Reading the interface between a minibinder and a zinc-finger protein

The target is a transcription factor zinc-finger domain-containing protein, and its designed partner is a helical minibinder of 63 residues.

Target sequence: MAPPEVESKIAPPLVNCVQCEGMLPQGLGEIECVLCGAMCRVTHQPTVDALFNEKVQCPICMTVVEAGTDQRPVDLTCGACSGIFTLKEKIAKVEIQCPSCEANLRIRPRPGKRELTCPGCQNSFNVTF

Starting binder sequence: SAYSRFFDIFMDAQEAIEPGDVTEAELEAIFDEMRATGAEPAFSAKNEDILRELWAKVKAANQ

The site lies mostly on target strands A103 to I107 and R114 to C118, along with Q122 and nearby loops. L105, I107, L116, P119 and G120 offer a largely nonpolar surface, while K93, R106, R108, R110 and R114 supply positive charge. All structures and outcomes here come from computing and comparing predicted complexes, not from measurement.

The starting binder sets F7, F10 and M11 of its first helix against the nonpolar surface. Its D8, D12 and E15 form salt bridges, while Q14 and the third helix's N47 hydrogen-bond to the target backbone. Each trial swaps binder residues in the baseline, meaning the best design so far.

Trial 1. What does D12L + Q14T + E15Q do to the first helix's interface?

Prediction: Binding is reduced. In the baseline, D12 and E15 pair with target K93 and R114, and Q14 hydrogen-bonds to the backbone of target T117. The swaps remove both charges, and threonine may be too short to reach that backbone. The variant cannot be placed reliably, so its contacts are unknown.

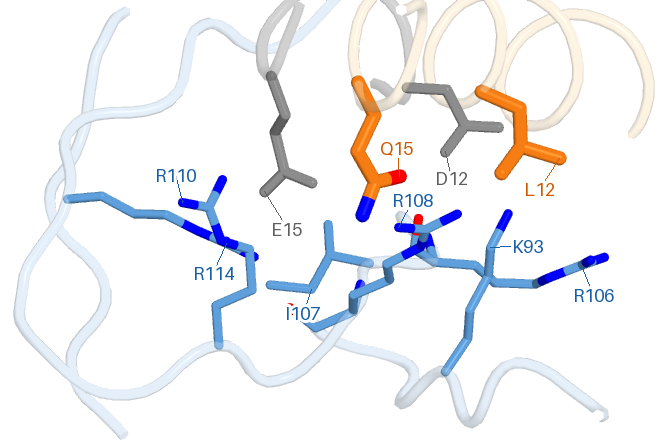
D12L and E15Q near target K93 and R114, with old side chains gray, new ones orange and target residues blue. In every panel, a dashed line is a polar contact in that particular model; some don't hold up in repeat predictions, and the text doesn't count them.

Trial 2. How does M11E + E15Y + I50H fare?

Prediction: It underperforms in silico. Binder M11 normally nestles against target L105, I107, L116 and P119, where a glutamate's charge would probably be costly. Tyrosine also removes E15's charge, while I50 has no stable contact to lose. No dependable complex emerges to distinguish these effects.

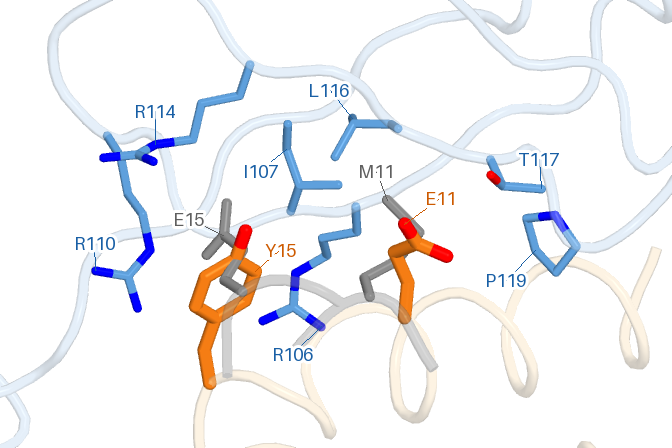
M11E and E15Y beside target I107, R114, L116 and P119.

Trial 3. What follows from F10L + M11L + I50N?

Prediction: The combination is deleterious. Binder F10 and M11 both rest on target P119, and leucines keep their oily character while changing their shape. The variant's position is uncertain, and neither leucine can be judged apart from the polar swap in the third helix.

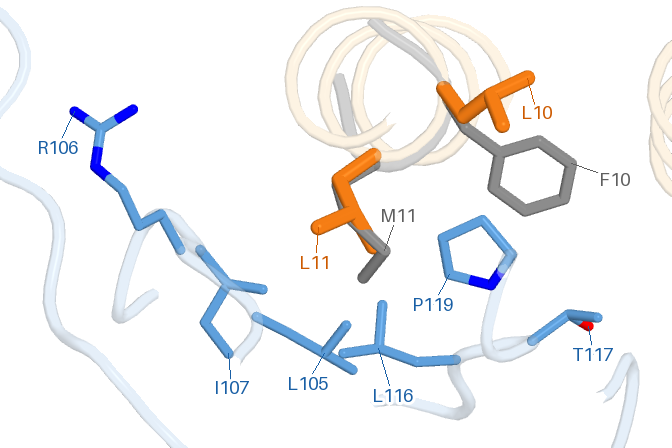
F10L and M11L with target L105, I107 and P119.

Trial 4. How does F10L + Q14Y + A42L compare?

Prediction: Modelled binding is reduced, with no clear docking arrangement. Bulky tyrosine may be unable to reproduce Q14's hydrogen bond to target T117. The binder also loses F10's ring and enlarges A42, which only grazes target P119 and G120.

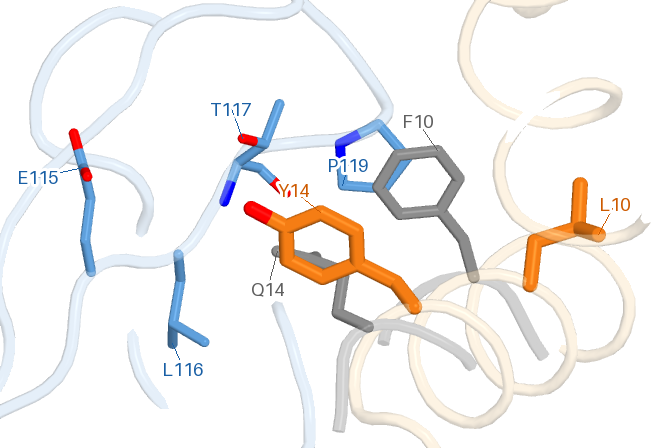
Q14Y and F10L near target L116, T117 and P119.

Trial 5. What is the effect of E15P + K46R + N47D?

Prediction: The variant underperforms, and its placement is unresolved. Binder N47 hydrogen-bonds to target Q122 and the P119 backbone, and aspartate lacks its donor group. Proline removes E15's charge and may strain the helix, while K46R keeps a positive side chain at a position beside Q122.

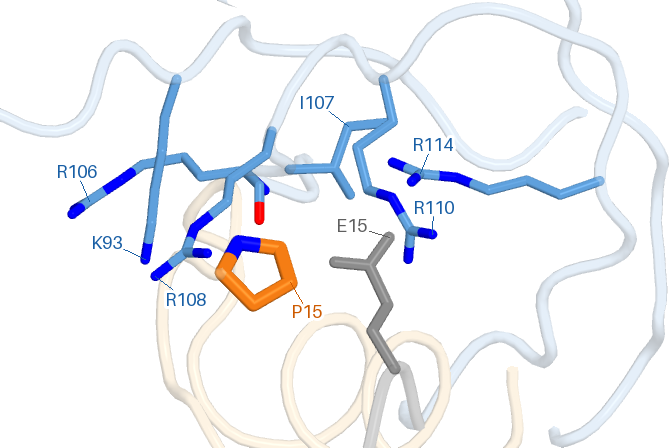
E15P with target R108, R110 and R114.

Trial 6. What happens with F7L + F10L + M11F?

Prediction: Computed binding is reduced. Binder F7 lies across target L105, P119 and G120, with F10 and M11 sharing P119. All the replacements are hydrophobic, yet no trustworthy fit appears, suggesting that shape matters as well as oiliness.

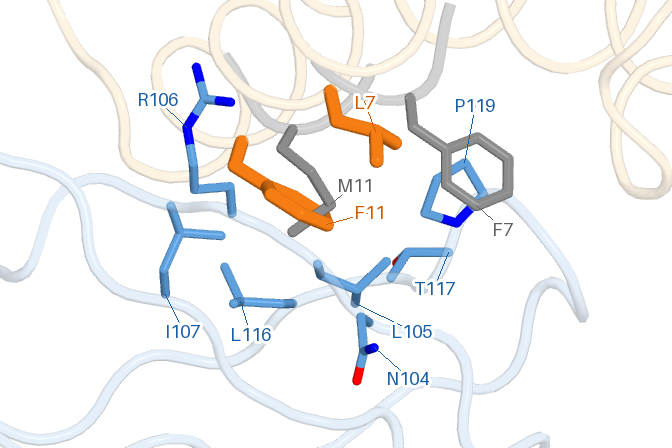
F7L and M11F beside target L105, I107 and P119.

Trial 7. Where does D12Y + E15V + P19V leave the design?

Prediction: Binding is greatly improved, and this becomes the baseline. The salt bridges to target K93 and R114 disappear, and Y12 finds no lasting partner. V15 instead meets target I107, and V19 brushes R110. Binder N47 and I50 gain packing against target P119 and T117 respectively, though M11 leaves L116. Removing a helical proline may let the binder seat better, but no swap is tested alone.

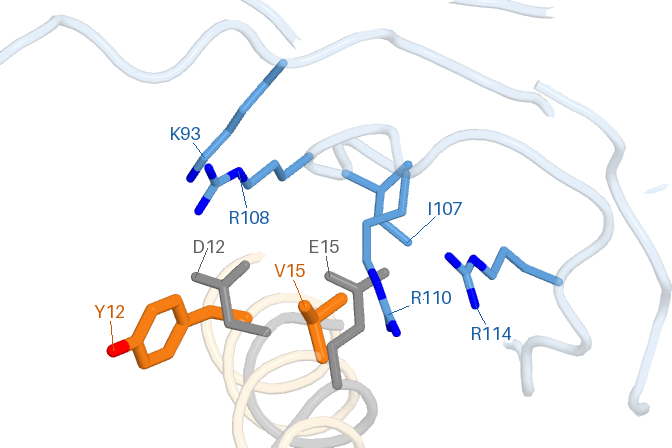
D12Y and E15V near target K93, I107 and R114.

Trial 8. What does F10Y + K46R + N47A bring?

Prediction: It is strongly deleterious, leaving no reliable bound model. Alanine cannot make N47's hydrogen bonds to target P119 and Q122, and tyrosine adds a hydroxyl to the ring that contacts P119. Either could matter more than K46, which only skims Q122.

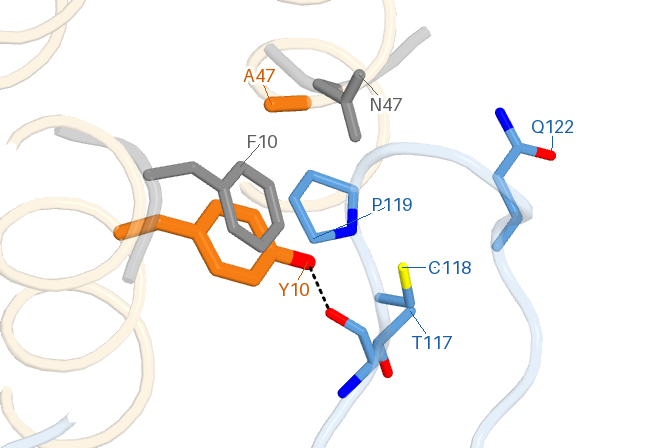
F10Y and N47A with target P119 and Q122.

Trial 9. How about A2R + E18P + I50V?

Prediction: Modelled binding is sharply reduced, and the complex is poorly defined. Binder A2 and E18 have little or no contact, but proline at 18 could distort the first helix. Valine also shortens I50, which leans on target T117 and Q122.

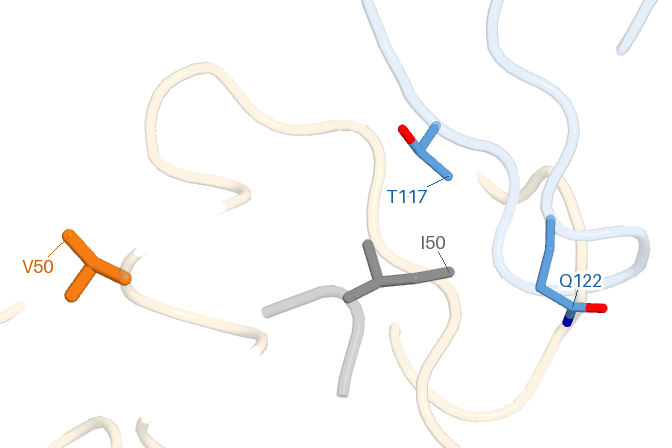
I50V beside target T117 and Q122.

Trial 10. What comes of M11L + Y12D?

Prediction: The pair outperforms the baseline in silico and is carried forward. L11 keeps methionine's contacts with target L105, I107 and P119, while D12 restores the salt bridge to K93. That recovered pairing is a plausible reason, although leucine may contribute too.

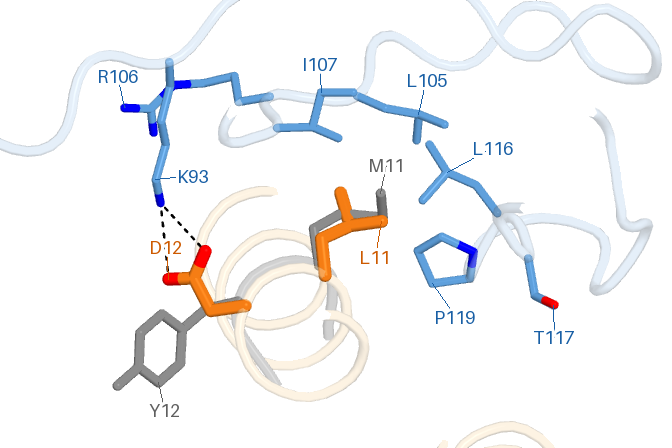
M11L and Y12D with target K93, L105, I107 and P119.

Trial 11. How does the binder respond to D8P + F10M?

Prediction: Its computed binding is greatly reduced, and its position becomes uncertain. Proline removes the acid that pairs with target R106 and lacks the backbone hydrogen a helix relies on. That seems a likely cost, though the ring on target P119 is replaced too.

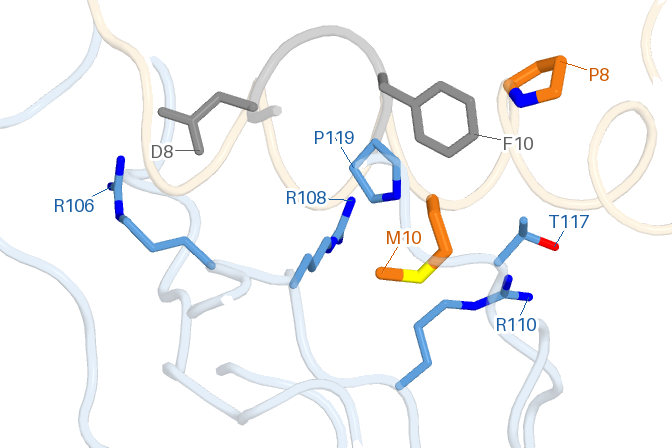
D8P and F10M near target R106 and P119.

Trial 12. What results from F10M + V15D + N47I?

Prediction: Binding is essentially unchanged, so the baseline stays. V15, by now resting on target R110, gives way to an aspartate that bridges to R108, R110 and R114. M10 contacts target T117 and P119, and binder E18 gains a bridge to R114. However, I47 touches P119 and Q122 without hydrogen bonds, and binder F7 and F43 lose target L105 and G120 respectively. The gains and losses may cancel.

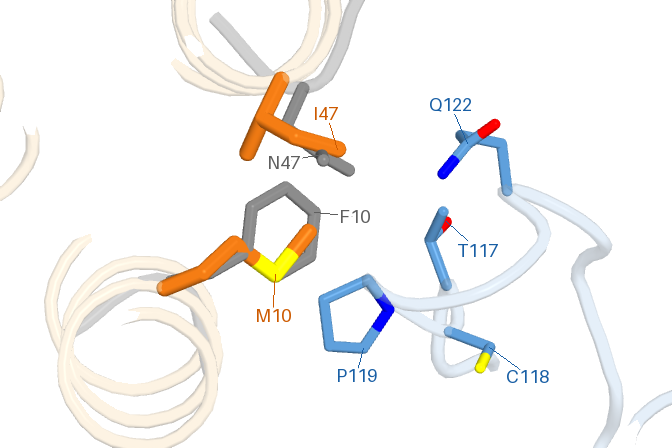
F10M and N47I with target T117, P119 and Q122.

Trial 13. What should we expect of Q14N + F43N + K46T?

Prediction: It underperforms by a wide margin, with no settled docking. Asparagine keeps Q14's amide on a shorter arm, perhaps out of reach of target T117. The binder also gives up the F43 ring that covers target G120, a residue whose lack of a side chain allows close approach.

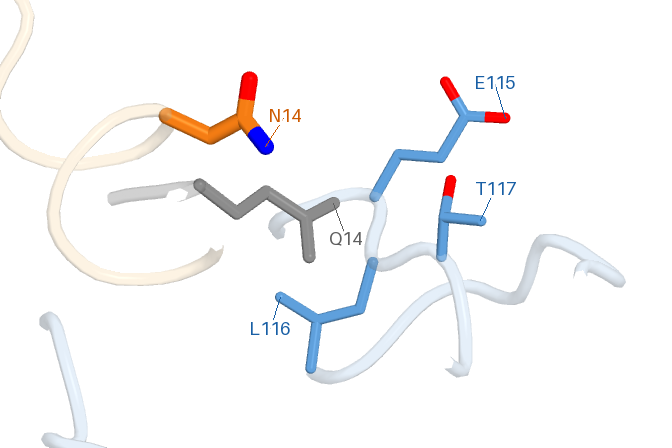
Q14N beside target E115, L116 and T117.

Trial 14. What does F7L + L11G do?

Prediction: The pair is highly deleterious. Both original side chains cover target L105 and P119. Shrinking one and deleting the other probably exposes that surface, and glycine also loosens helices. The variant's model is too uncertain to confirm this.

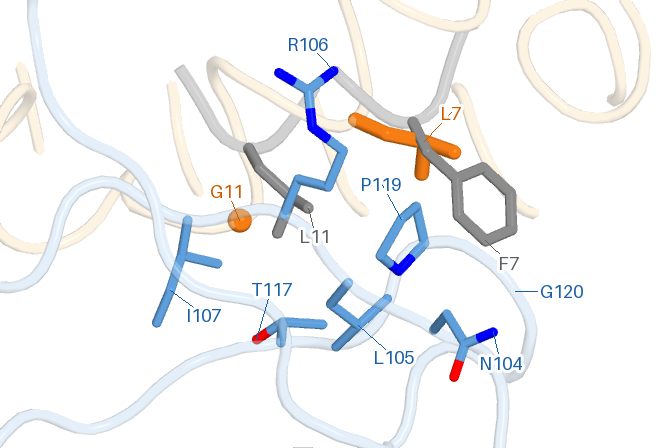
F7L and L11G with target L105, I107, P119 and G120.

Trial 15. How does L11M + E18P turn out?

Prediction: Expected binding is much reduced, and no dependable placement is found. Methionine fits position 11 in earlier baselines, so suspicion falls mainly on the proline, shared with trial 9. It may bend the helix, and it removes the salt bridge E18 now makes with target R110.

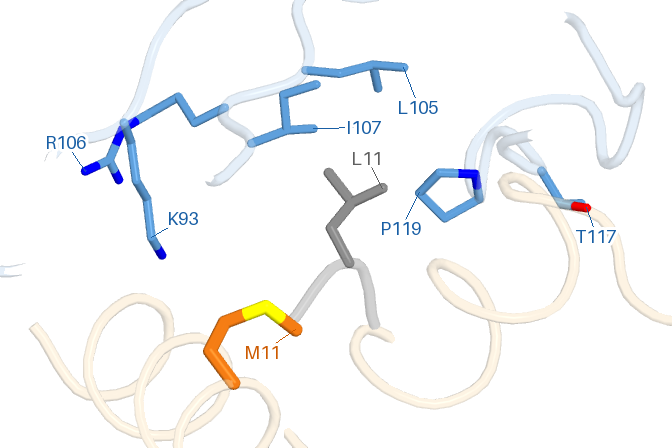
L11M near target L105, I107 and P119.

Trial 16. What is the outcome of V15D + E18L + I50Q?

Prediction: The set is beneficial and becomes the baseline. D15 lies against target R108 and R110, taking over the R110 salt bridge from E18, while L18 only grazes target R114 to L116. Q50 keeps contact with target T117 but not Q122, and binder F10 gains T117. An acid at 15 plausibly suits these arginines, though its share is not isolated.

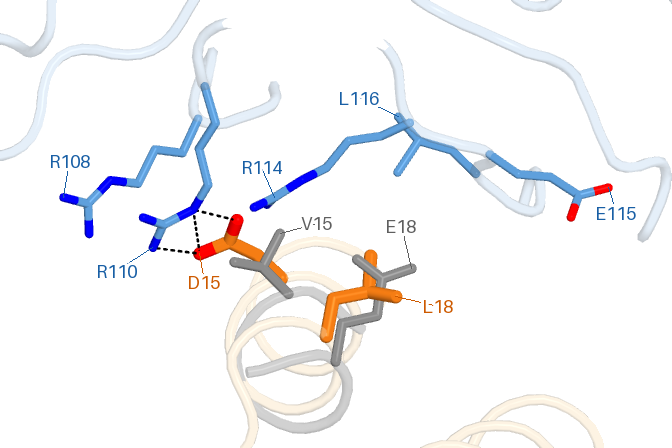
V15D and E18L with target R108, R110 and R114.

Trial 17. What changes with D15E + N47V?

Prediction: Modelled binding is greatly reduced. E15 leaves target R108 but bridges to R110 and R114, so charge pairing survives. V47 loses the hydrogen bonds and scarcely reaches target P119 and Q122. As in trial 12, binder F7 and F43 lose L105 and G120, suggesting that N47 helps seat the wider interface.

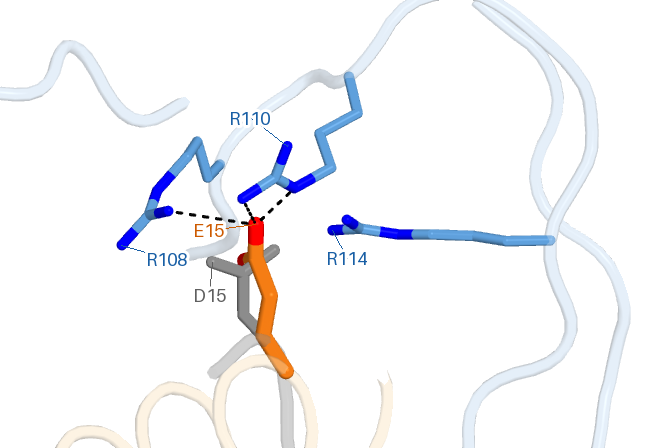
D15E beside target R108, R110 and R114.

Trial 18. How does L11M + D15P + V19E perform?

Prediction: It underperforms in silico. M11 adds contact with target L116, and E19 picks up the R110 salt bridge, while P15 still touches R110 but not R108. These contacts do not clearly explain the decline; helix strain from proline is one possibility.

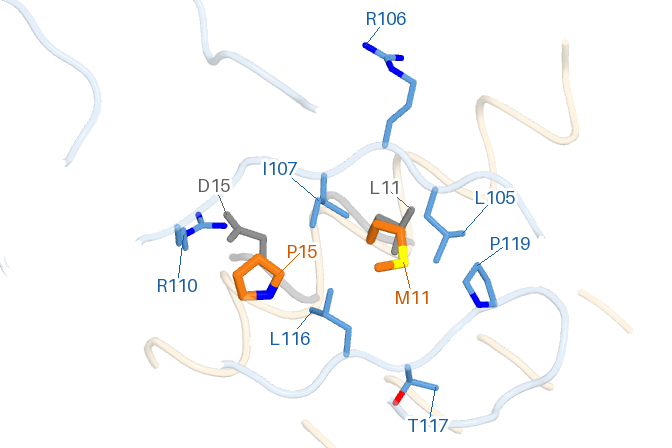
L11M and D15P near target I107, R110 and L116.

Trial 19. What happens under L11G + Q14M + F43Q?

Prediction: The swaps are strongly deleterious, and the complex is unresolved. Glycine removes L11's nonpolar side chain, methionine cannot replace Q14's hydrogen bond to target T117, and glutamine removes the ring over target G120. Any of these could contribute.

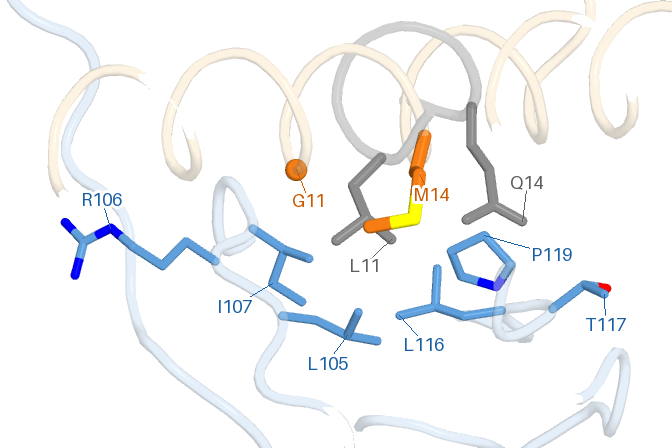
L11G and Q14M with target L105, I107, L116 and T117.

The best design overall comes from trial 16. It differs from the start by M11L + E15D + E18L + P19V + I50Q, with greatly improved predicted binding and a confidently modelled interface.

Final binder sequence: SAYSRFFDIFLDAQDAILVGDVTEAELEAIFDEMRATGAEPAFSAKNEDQLRELWAKVKAANQ

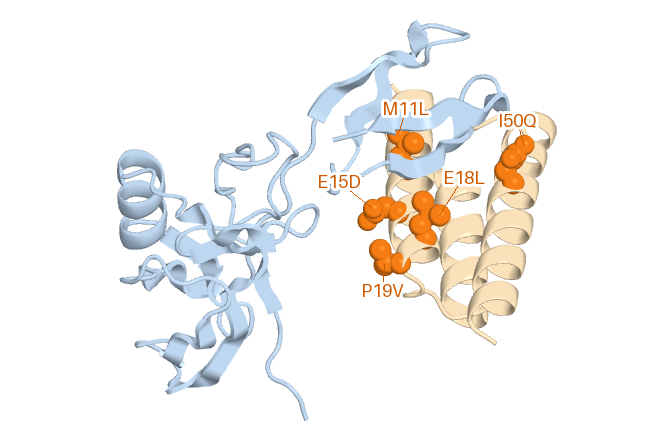
The final complex, with the target pale blue, the binder pale orange and side chains that differ from the start as orange spheres.

What does this target want from a binder? The predictions favor a hydrophobic center, with phenylalanines at binder positions 7, 10 and 43 and leucine at 11 covering target L105, I107, P119 and G120. Methionine also fits at 11. Beside this center, they favor the amides Q14 and N47, which hydrogen-bond to the backbone of target T117 and P119. Acids at binder positions 8, 12 and 15 meet target R106, K93 and R110, although trial 7 shows that a design can improve without the latter two. Isoleucine or glutamine at 50 can rest on target T117.

The predictions disfavor proline in the first helix, glycine or charge at 11, and replacing F7, Q14 or F43. No variant lacking N47 improves on its baseline, even with added salt bridges. Because the swaps always come in groups, these preferences are inferences from recurring patterns.